Biochemist: A proline on a target loop sits amid the side chains of our starting nanobody. The target is a PilZ domain-containing protein from unclassified Nitrospira, possibly just one domain of it.

Target sequence: MEVTVEHRKHQRYLVRFKSILSTDGVRLETGLVLDLSLGGCRLMSAIHVAPGIPIEIHIRPDQHSPIYIPSAVVCWIGGSAFGVQFKELPELETTTLTRLLWTLRS

Starting nanobody: EVQLVESGGGLVQAGGSLRLSCAASGSNFRFSEGRWYRQAPGKQRELVASISSGGNIEYVDSVKGRFTISRDNAENTLYLQMNSLKPEDTAVYYCWDEGGRNSLYPYWGQGTQVTVSS

Folding the sequences together gives this model.
Amino acid sequence: MEVTVEHRKHQRYLVRFKSILSTDGVRLETGLVLDLSLGGCRLMSAIHVAPGIPIEIHIRPDQHSPIYIPSAVVCWIGGSAFGVQFKELPELETTTLTRLLWTLRS
Amino acid sequence: EVQLVESGGGLVQAGGSLRLSCAASGSNFRFSEGRWYRQAPGKQRELVASISSGGNIEYVDSVKGRFTISRDNAENTLYLQMNSLKPEDTAVYYCWDEGGRNSLYPYWGQGTQVTVSS
Repeated sequence: MEVTVEHRKHQRYLVRFKSILSTDGVRLETGLVLDLSLGGCRLMSAIHVAPGIPIEIHIRPDQHSPIYIPSAVVCWIGGSAFGVQFKELPELETTTLTRLLWTLRS
Repeated sequence: EVQLVESGGGLVQAGGSLRLSCAASGSNFRFSEGRWYRQAPGKQRELVASISSGGNIEYVDSVKGRFTISRDNAENTLYLQMNSLKPEDTAVYYCWDEGGRNSLYPYWGQGTQVTVSS
């Protein structure tokens, strides 16, 4: 069987993971991850953001190691929710995220 | 409160060795998952090695076979043994822990400089 892979978009999983967010590497705000993929996530937080700004994220899943996203960019804002795209993740961070997403399969 | 304090960094010639230590304090805190990160000038901070609470160990490919992470639970101390050092290993090395039950935030050490000269 041959599978043609169109990898423009990653599978997104609905979640409710606590997170810690920062736009300046110093001030930390809490947030909630509402969906998650290899390429990005949707977050709810009171943190002040605008499209195009960089953001770093610690995702704290229940019963799994925290995942540190050192570099992501805010893509859109809607009310208190916003979407981010992860910049190219370092090797171990990618591995950890991939394992977490495997556990989220229905 | 919990403090993470790194030590053991310094200047060393290529091929040399250093052992980094990270001491954690706090009566309600133990390393559950210990990590070493590093950040070279102009680069993003990257995970170098981790040891989970269950003892699972992972390394970035560039350090496999040269670096060894370990944890001494009795002394509440995390170590990184760095052998066969290369100029590419030059960075500030950070100890990290996910945070205890009484903390909302992860703990970072302040970092220790490792410089590998050719």

Structural biologist: That proline is the target's Pro66. Numbering runs sequentially along each chain, without an antibody scheme. Every structure and binding outcome here is computed, and none is measured. Each variant is compared with the parent, meaning the best design so far.

Biochemist: The first variant has threonine in place of Arg35 and phenylalanine in place of Tyr105. The arginine hydrogen-bonds to the backbone of target Pro66, and the tyrosine rests against target Ile20 and Leu28. Does it gain or lose affinity?

Structural biologist: It is predicted to lose a great deal, and no reliable binding arrangement emerges. Threonine may be too short to reach that backbone, but the missing tyrosine hydroxyl could matter too.

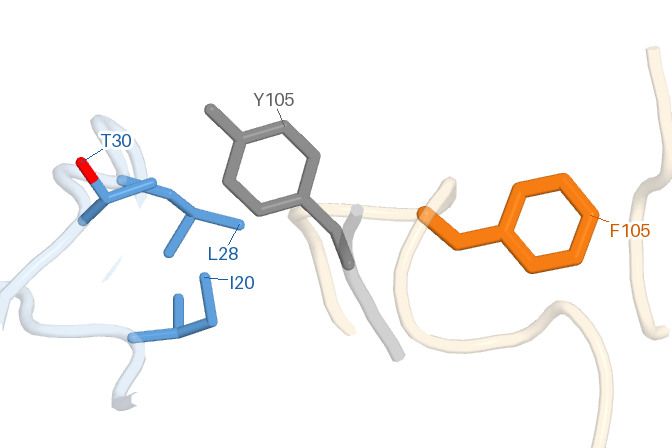
Phenylalanine in place of Tyr105, overlaid on the parent's pose near target Ile20, Leu28 and Thr30, with the old side chain gray, the new one orange and target residues blue. Throughout, dashed lines are the polar contacts of just the one model drawn; the description keeps to bonds found in a majority of the models.

Biochemist: Next come aspartate in place of Glu33, which hydrogen-bonds to target Ser65, and lysine in place of Tyr105. Should I worry about binding?

Structural biologist: Yes, it is predicted to worsen sharply, with no dependable pose. A shorter acid may fit poorly, and a charged lysine seems ill suited to the target's greasy Ile20 and Leu28.

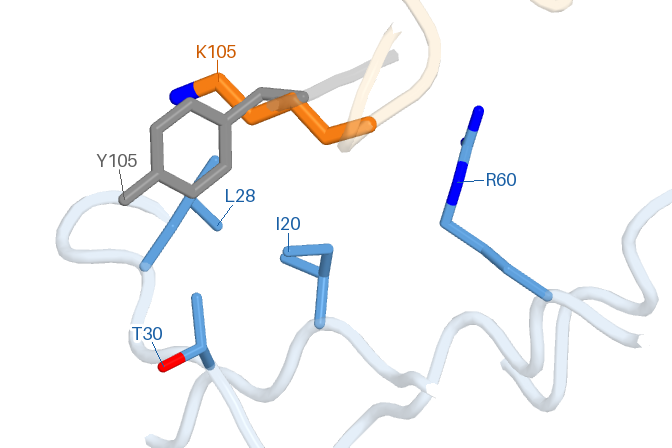
Lysine in place of Tyr105, overlaid on the parent's pose near target Ile20, Leu28, Thr30 and Arg60.

Biochemist: What happens with leucine in place of Glu33 and glutamine in place of Glu58, which forms a salt bridge with target Arg99?

Structural biologist: Predicted binding deteriorates. Leu33 now touches target Pro66, Gln58 touches target Leu92, and the binder's Trp96 meets target His58. These contacts apparently fail to repay the lost hydrogen bond and salt bridge.

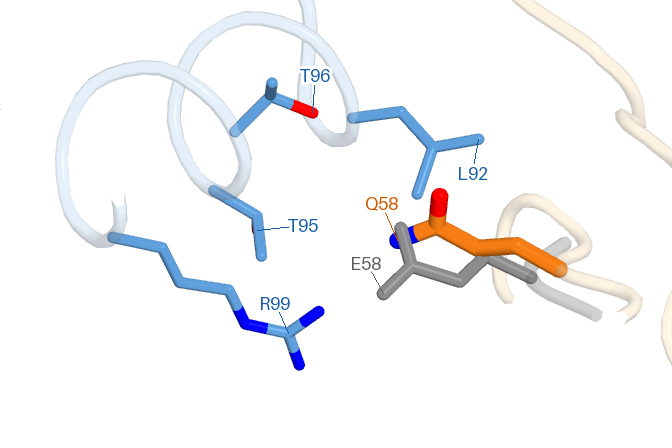
Glutamine in place of Glu58, with target Leu92, Thr95, Thr96 and Arg99.

Biochemist: In CDR3, Glu98 lies against target Pro66 and makes a backbone hydrogen bond to target Arg60. Does methionine in its place gain or lose affinity?

Structural biologist: It gains predicted affinity and becomes the parent. Met98 keeps both interactions, and the binder's Trp96 settles against target His58. A flexible nonpolar chain probably suits the proline ring better than a carboxylate, which is costly to strip of water.

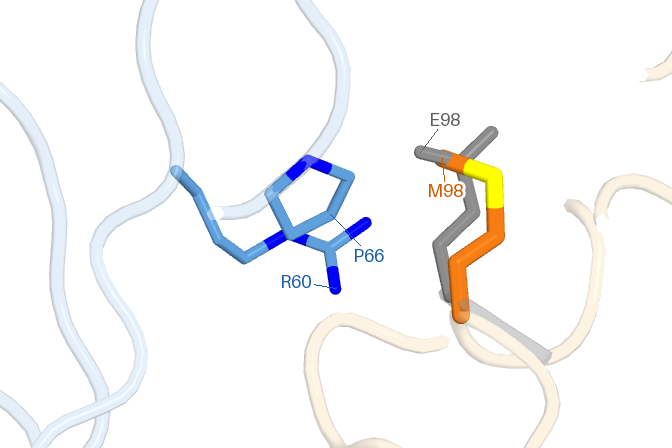
Methionine in place of Glu98, with target Arg60 and Pro66.

Biochemist: Now take isoleucine in place of Arg35 and tyrosine in place of Leu104. That leucine touches target Ile20 and has a backbone hydrogen bond to target Arg60. Is there cause for concern?

Structural biologist: Yes, predicted binding falls steeply, and the nanobody cannot be placed with confidence. Isoleucine's side chain cannot donate arginine's hydrogen bond, and tyrosine may crowd the leucine's space. Either could be responsible.

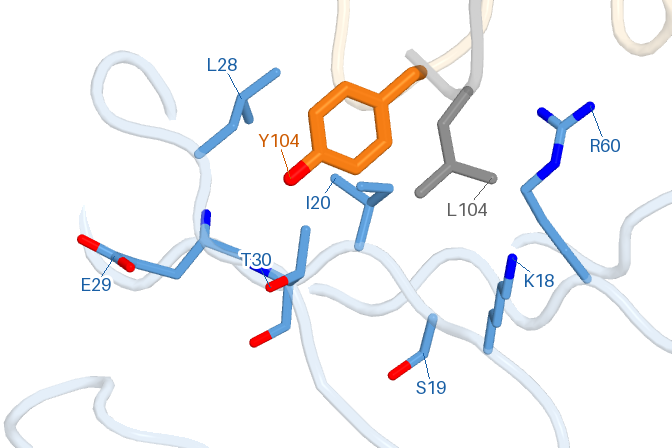
Tyrosine in place of Leu104, overlaid on the parent's pose near target Ile20, Leu28 and Arg60.

Biochemist: How does binding respond to glutamine in place of Glu33 and aspartate in place of Glu58, the partners of target Ser65 and Arg99?

Structural biologist: It is expected to deteriorate badly, with no trustworthy pose. One substitution removes a charge and the other shortens a side chain, so these polar contacts may need both charge and reach.

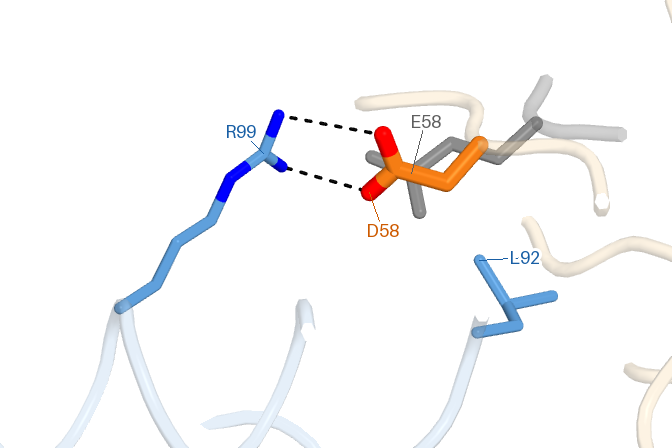
Aspartate in place of Glu58, with target Leu92 and Arg99.

Biochemist: Consider glutamate back in place of Met98, beside target Pro66, and leucine in place of Tyr105, beside target Ile20 and Leu28. Gain or loss?

Structural biologist: A large predicted loss, without a convincing pose. The starting design has a defined pose with Glu98, so the leucine seems to contribute, perhaps by covering less surface than the ring.

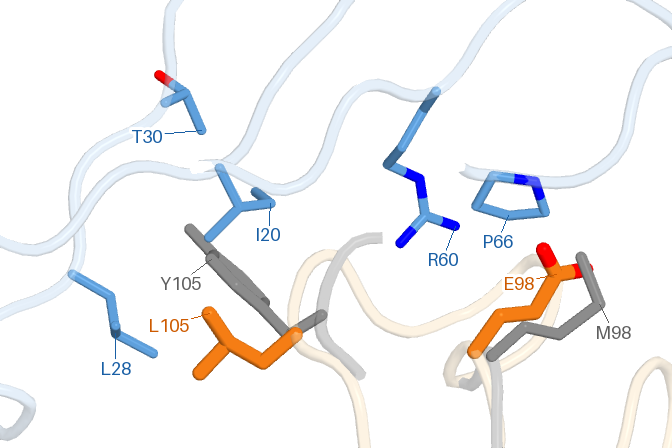
Glutamate in place of Met98 and leucine in place of Tyr105, with target Ile20, Leu28, Arg60 and Pro66.

Biochemist: Should I worry about aspartate in place of Glu33 on its own, given the bond to target Ser65?

Structural biologist: Yes, modelled binding is far weaker. Asp33 keeps that bond and nestles against target Ser65 and Pro66, but the binder's Trp96 loses a hydrogen bond to target His58. The shorter chain may pull the interface out of alignment.

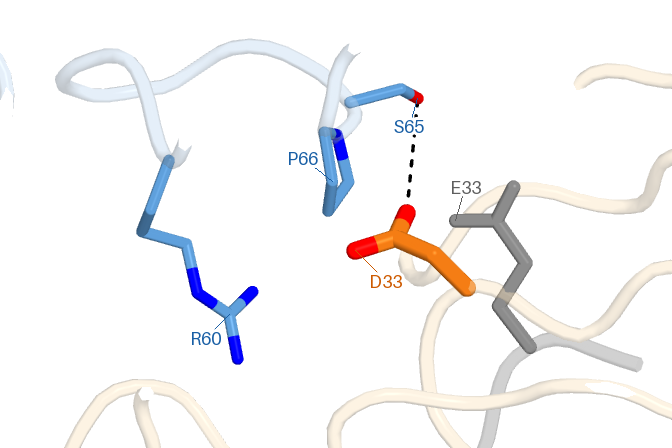
Aspartate in place of Glu33, with target Arg60, Ser65 and Pro66.

Biochemist: What about serine in place of Glu33, plus lysine in place of Arg30, a CDR1 residue with no lasting target contact?

Structural biologist: Predicted binding drops heavily, and the pose is uncertain. Serine may not reach target Ser65 from the parent's position, though the lysine cannot be cleared.

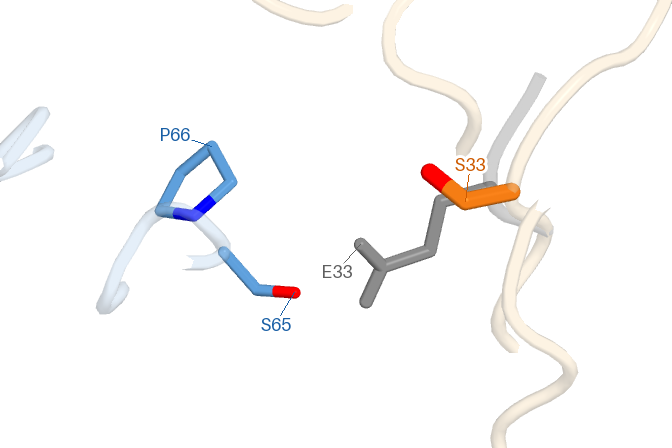
Serine in place of Glu33, overlaid on the parent's pose near target Ser65 and Pro66.

Biochemist: Now leucine goes in place of Trp96, and asparagine in place of Arg101. The tryptophan touches target Pro66 and His58, hydrogen-bonding to the latter, while the arginine has no regular partner. Does affinity rise or fall?

Structural biologist: It is predicted to rise, and this becomes the parent. The nanobody shifts, putting Leu96 against target Leu28, while Asn101 stays free. The binder's Tyr37 now touches and hydrogen-bonds to target His58, and its Arg35 leans on target Pro66. Its Glu33 lets go of target Ser65, and its Gln44 leaves target Glu88 and Pro90. Removing the bulky indole plausibly permits this fit, though the asparagine may contribute.

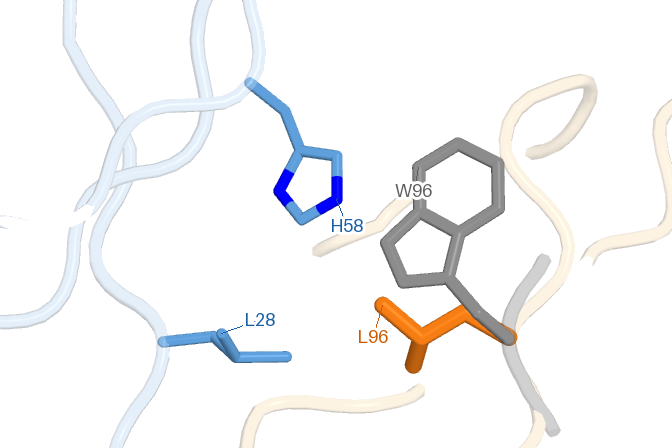
Leucine in place of Trp96, with the old binder overlaid on the new pose near target Leu28 and His58.

Biochemist: Gly99 in CDR3 only grazes target Arg60. Need I worry about proline in its place?

Structural biologist: Yes, binding is predicted to suffer greatly. Pro99 makes a backbone hydrogen bond to that arginine, but the binder's Asn102 loses contact with target Ile20. Proline's rigid ring may distort a loop that relies on glycine's freedom.

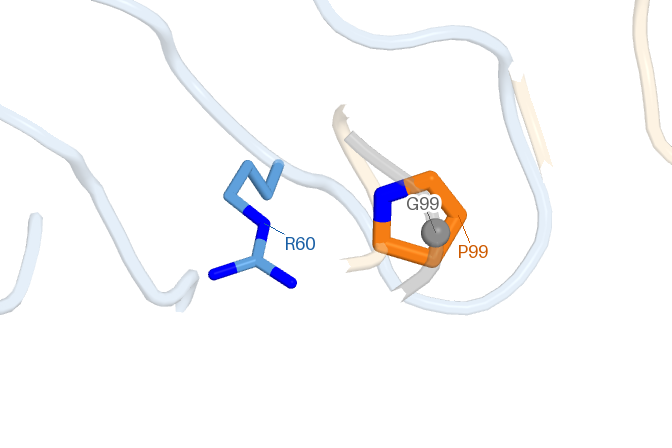
Proline in place of Gly99, with target Arg60.

Biochemist: What happens when proline in place of Gly99 comes with leucine in place of Tyr105, which now just brushes target Leu28?

Structural biologist: Predicted binding deteriorates, though less than with proline alone. Pro99 again bonds to target Arg60, and Leu105 contacts target Ile20, Leu28 and Glu29, which may partly compensate. However, the binder's Arg45 and Met98 lose backbone hydrogen bonds to target Tyr68 and Arg60 respectively, and its Asn102 leaves target Ile20.

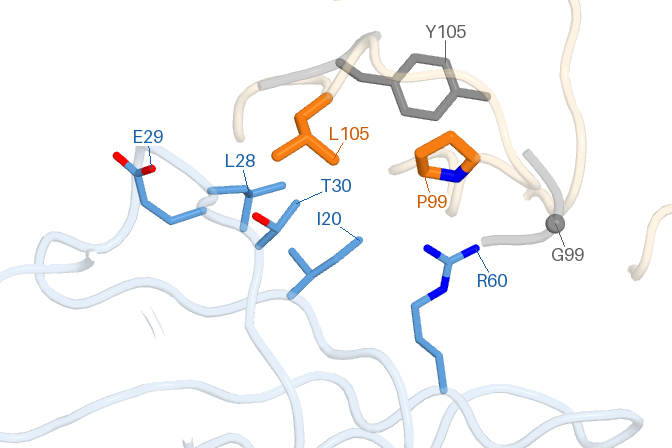
Leucine in place of Tyr105 and proline in place of Gly99, with target Ile20, Leu28, Glu29 and Arg60.

Biochemist: Pair leucine in place of Tyr105 with asparagine in place of Pro106, whose backbone hydrogen-bonds to that of target Leu28. Is affinity gained or lost?

Structural biologist: Much is lost in the prediction. Leu105 hardly reaches target Leu28, and Asn106 has no stable contact. The binder's Leu96 also leaves that leucine, and its Gly100 loses a backbone bond to target Arg60. Proline may be holding CDR3 in shape.

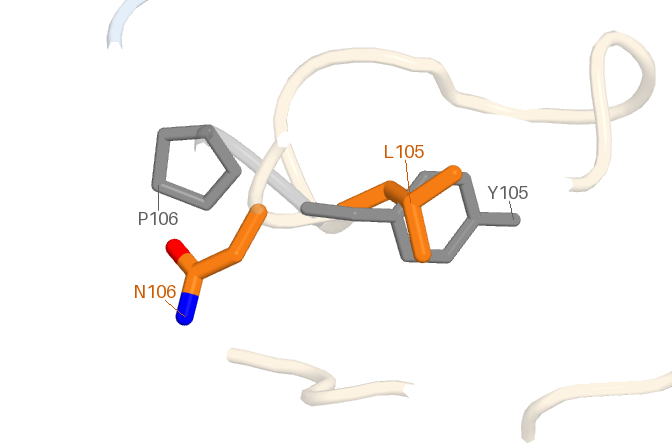
Asparagine in place of Pro106 and leucine in place of Tyr105, with the old binder overlaid on the new pose and no target residue close enough to draw.

Biochemist: Asn28 in CDR1 has no persistent target contact. Is isoleucine in its place a worry?

Structural biologist: Yes, predicted binding is much worse. Ile28 makes no steady contact either, yet the binder's Gly100 loses its bond to target Arg60, and its Trp108 parts from target Glu56. Local contacts do not explain this.

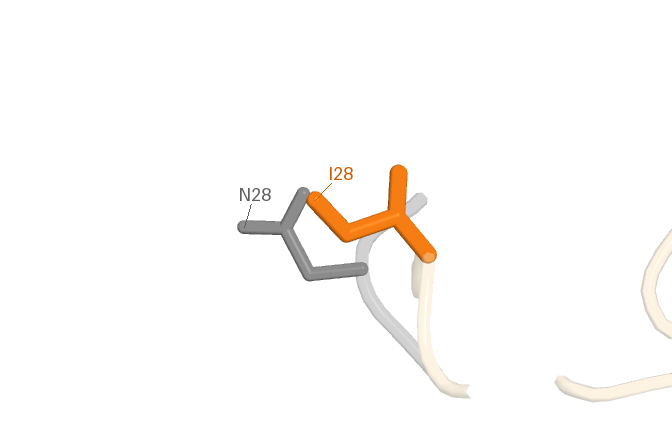
Isoleucine in place of Asn28, with the old binder overlaid on the new pose and no target residue close enough to draw.

Biochemist: What follows from aspartate in place of Glu33, now only skimming target Pro66, with asparagine in place of Pro106, the partner of target Leu28?

Structural biologist: Binding is expected to weaken greatly. Asp33 sits against the target proline, and Asn106 keeps the backbone bond. But the binder's Leu96 and Asn102 leave target Leu28 and Ile20 respectively, and its Trp108 loses a hydrogen bond to target Glu56. A looser CDR3 could account for that, although aspartate may share the blame.

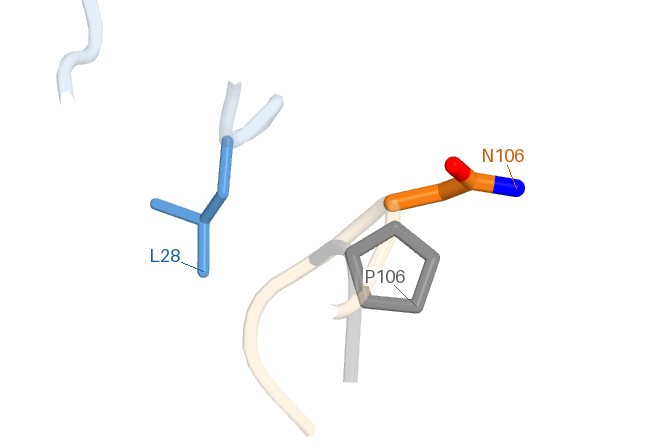
Asparagine in place of Pro106, with target Leu28.

Biochemist: Does affinity go up or down with proline in place of Gly99, near target Arg60, and asparagine in place of Pro106, on target Leu28?

Structural biologist: Far down in the prediction, with no credible pose. Stiffening one point of the loop while relaxing another probably disrupts its shape.

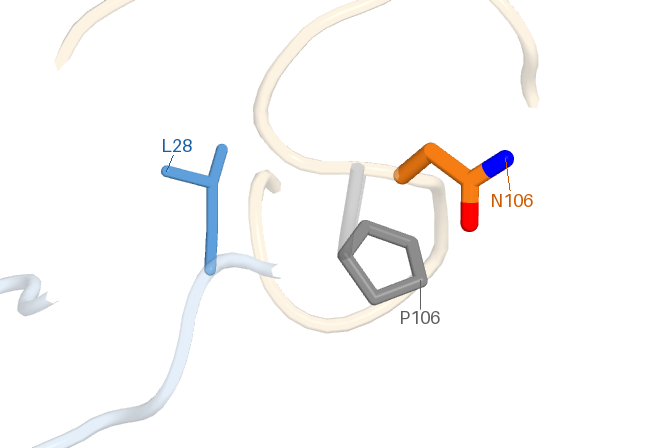
Asparagine in place of Pro106, overlaid on the parent's pose near target Leu28.

Biochemist: Take tryptophan back in place of Leu96, which touches target Leu28, and aspartate in place of Asn102, which touches target Ile20 and hydrogen-bonds to target Arg60. Should I be uneasy?

Structural biologist: Yes, the predicted loss is large. Asp102 finds no steady partner, despite its charge complementing arginine, and Trp96 returns to target Pro66. The pose shifts, restoring the binder's starting contacts with target Ser65, Glu88 and Pro90, while its Tyr37 leaves target His58 and its Arg35 no longer leans on Pro66. This suggests that bulk at position 96 steers the pose, though the aspartate's share is unknown.

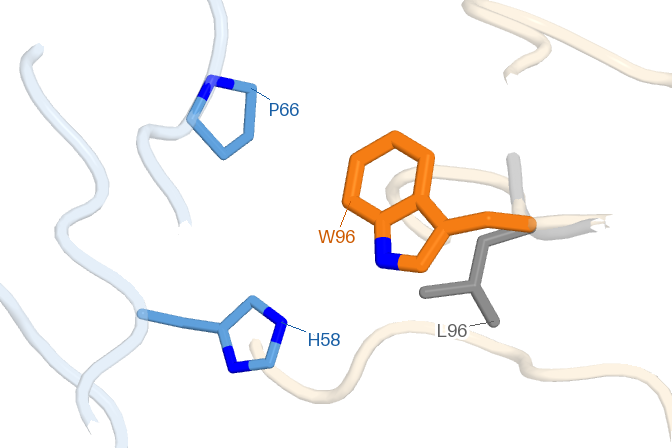
Tryptophan in place of Leu96, with the old binder overlaid on the new pose near target His58 and Pro66.

Biochemist: What happens with lysine in place of Pro106, bonded to target Leu28, and leucine in place of Tyr107, which lies along target Val26 and Arg27 and hydrogen-bonds to that arginine?

Structural biologist: Predicted binding deteriorates severely, and no firm pose remains. Lysine lacks proline's rigidity and brings positive charge near the target's Arg27, while leucine lacks tyrosine's ring and hydroxyl. Their effects cannot be separated.

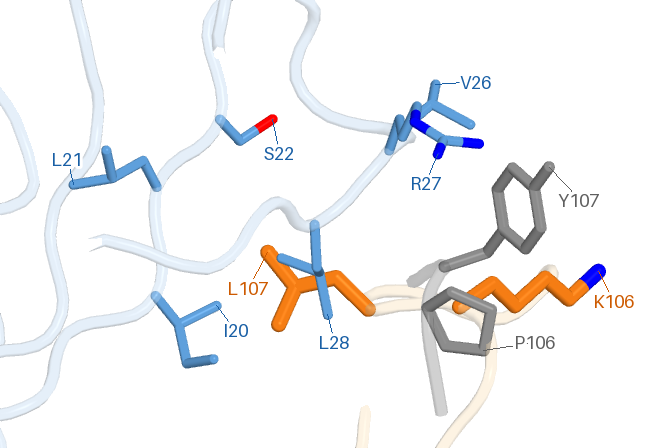
Leucine in place of Tyr107 and lysine in place of Pro106, overlaid on the parent's pose near target Val26, Arg27 and Leu28.

Biochemist: Which design comes out best overall?

Structural biologist: The one carrying Leu96, Met98 and Asn101. Its predicted binding is far better than the start's, and its modelled interface is moderately confident.

Final nanobody: EVQLVESGGGLVQAGGSLRLSCAASGSNFRFSEGRWYRQAPGKQRELVASISSGGNIEYVDSVKGRFTISRDNAENTLYLQMNSLKPEDTAVYYCLDMGGNNSLYPYWGQGTQVTVSS

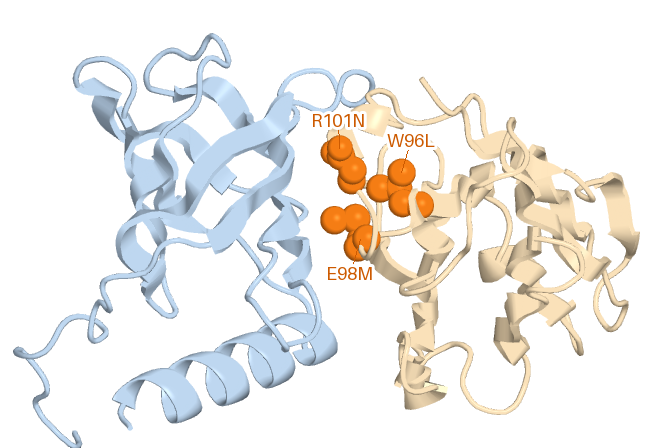
The final complex, with the target pale blue, the binder pale orange and the side chains that differ from the start as orange spheres.

Biochemist: So what does this target want from a binder?

Structural biologist: The predictions favor nonpolar side chains of moderate size at its centre: the binder's Leu96 against target Leu28, and its Met98 across target His58, Arg60 and Pro66. Around them, the binder's Arg35 reaches the backbone of target Pro66, its Tyr37 bonds to target His58, and its Arg45 bonds to target Gly25 and Tyr68.

They also favor an intact CDR3 shape, with flexible Gly99, Gly100 and neutral Asn102 by target Arg60, and rigid Pro106 pairing with target Leu28. The binder's aromatic Tyr107 and Trp108 cover target Val26 and hydrogen-bond to target Arg27 and Glu56 respectively. Its Asp61 remains near the like-charged target Glu91, an untested mismatch.

In the binder, the predictions argue against proline at 99, isoleucine at 28, and aspartate at 33, at least in the earlier pose. They also discourage tryptophan at 96 and replacing Arg35, Glu58 or Pro106, although that evidence comes only from paired substitutions.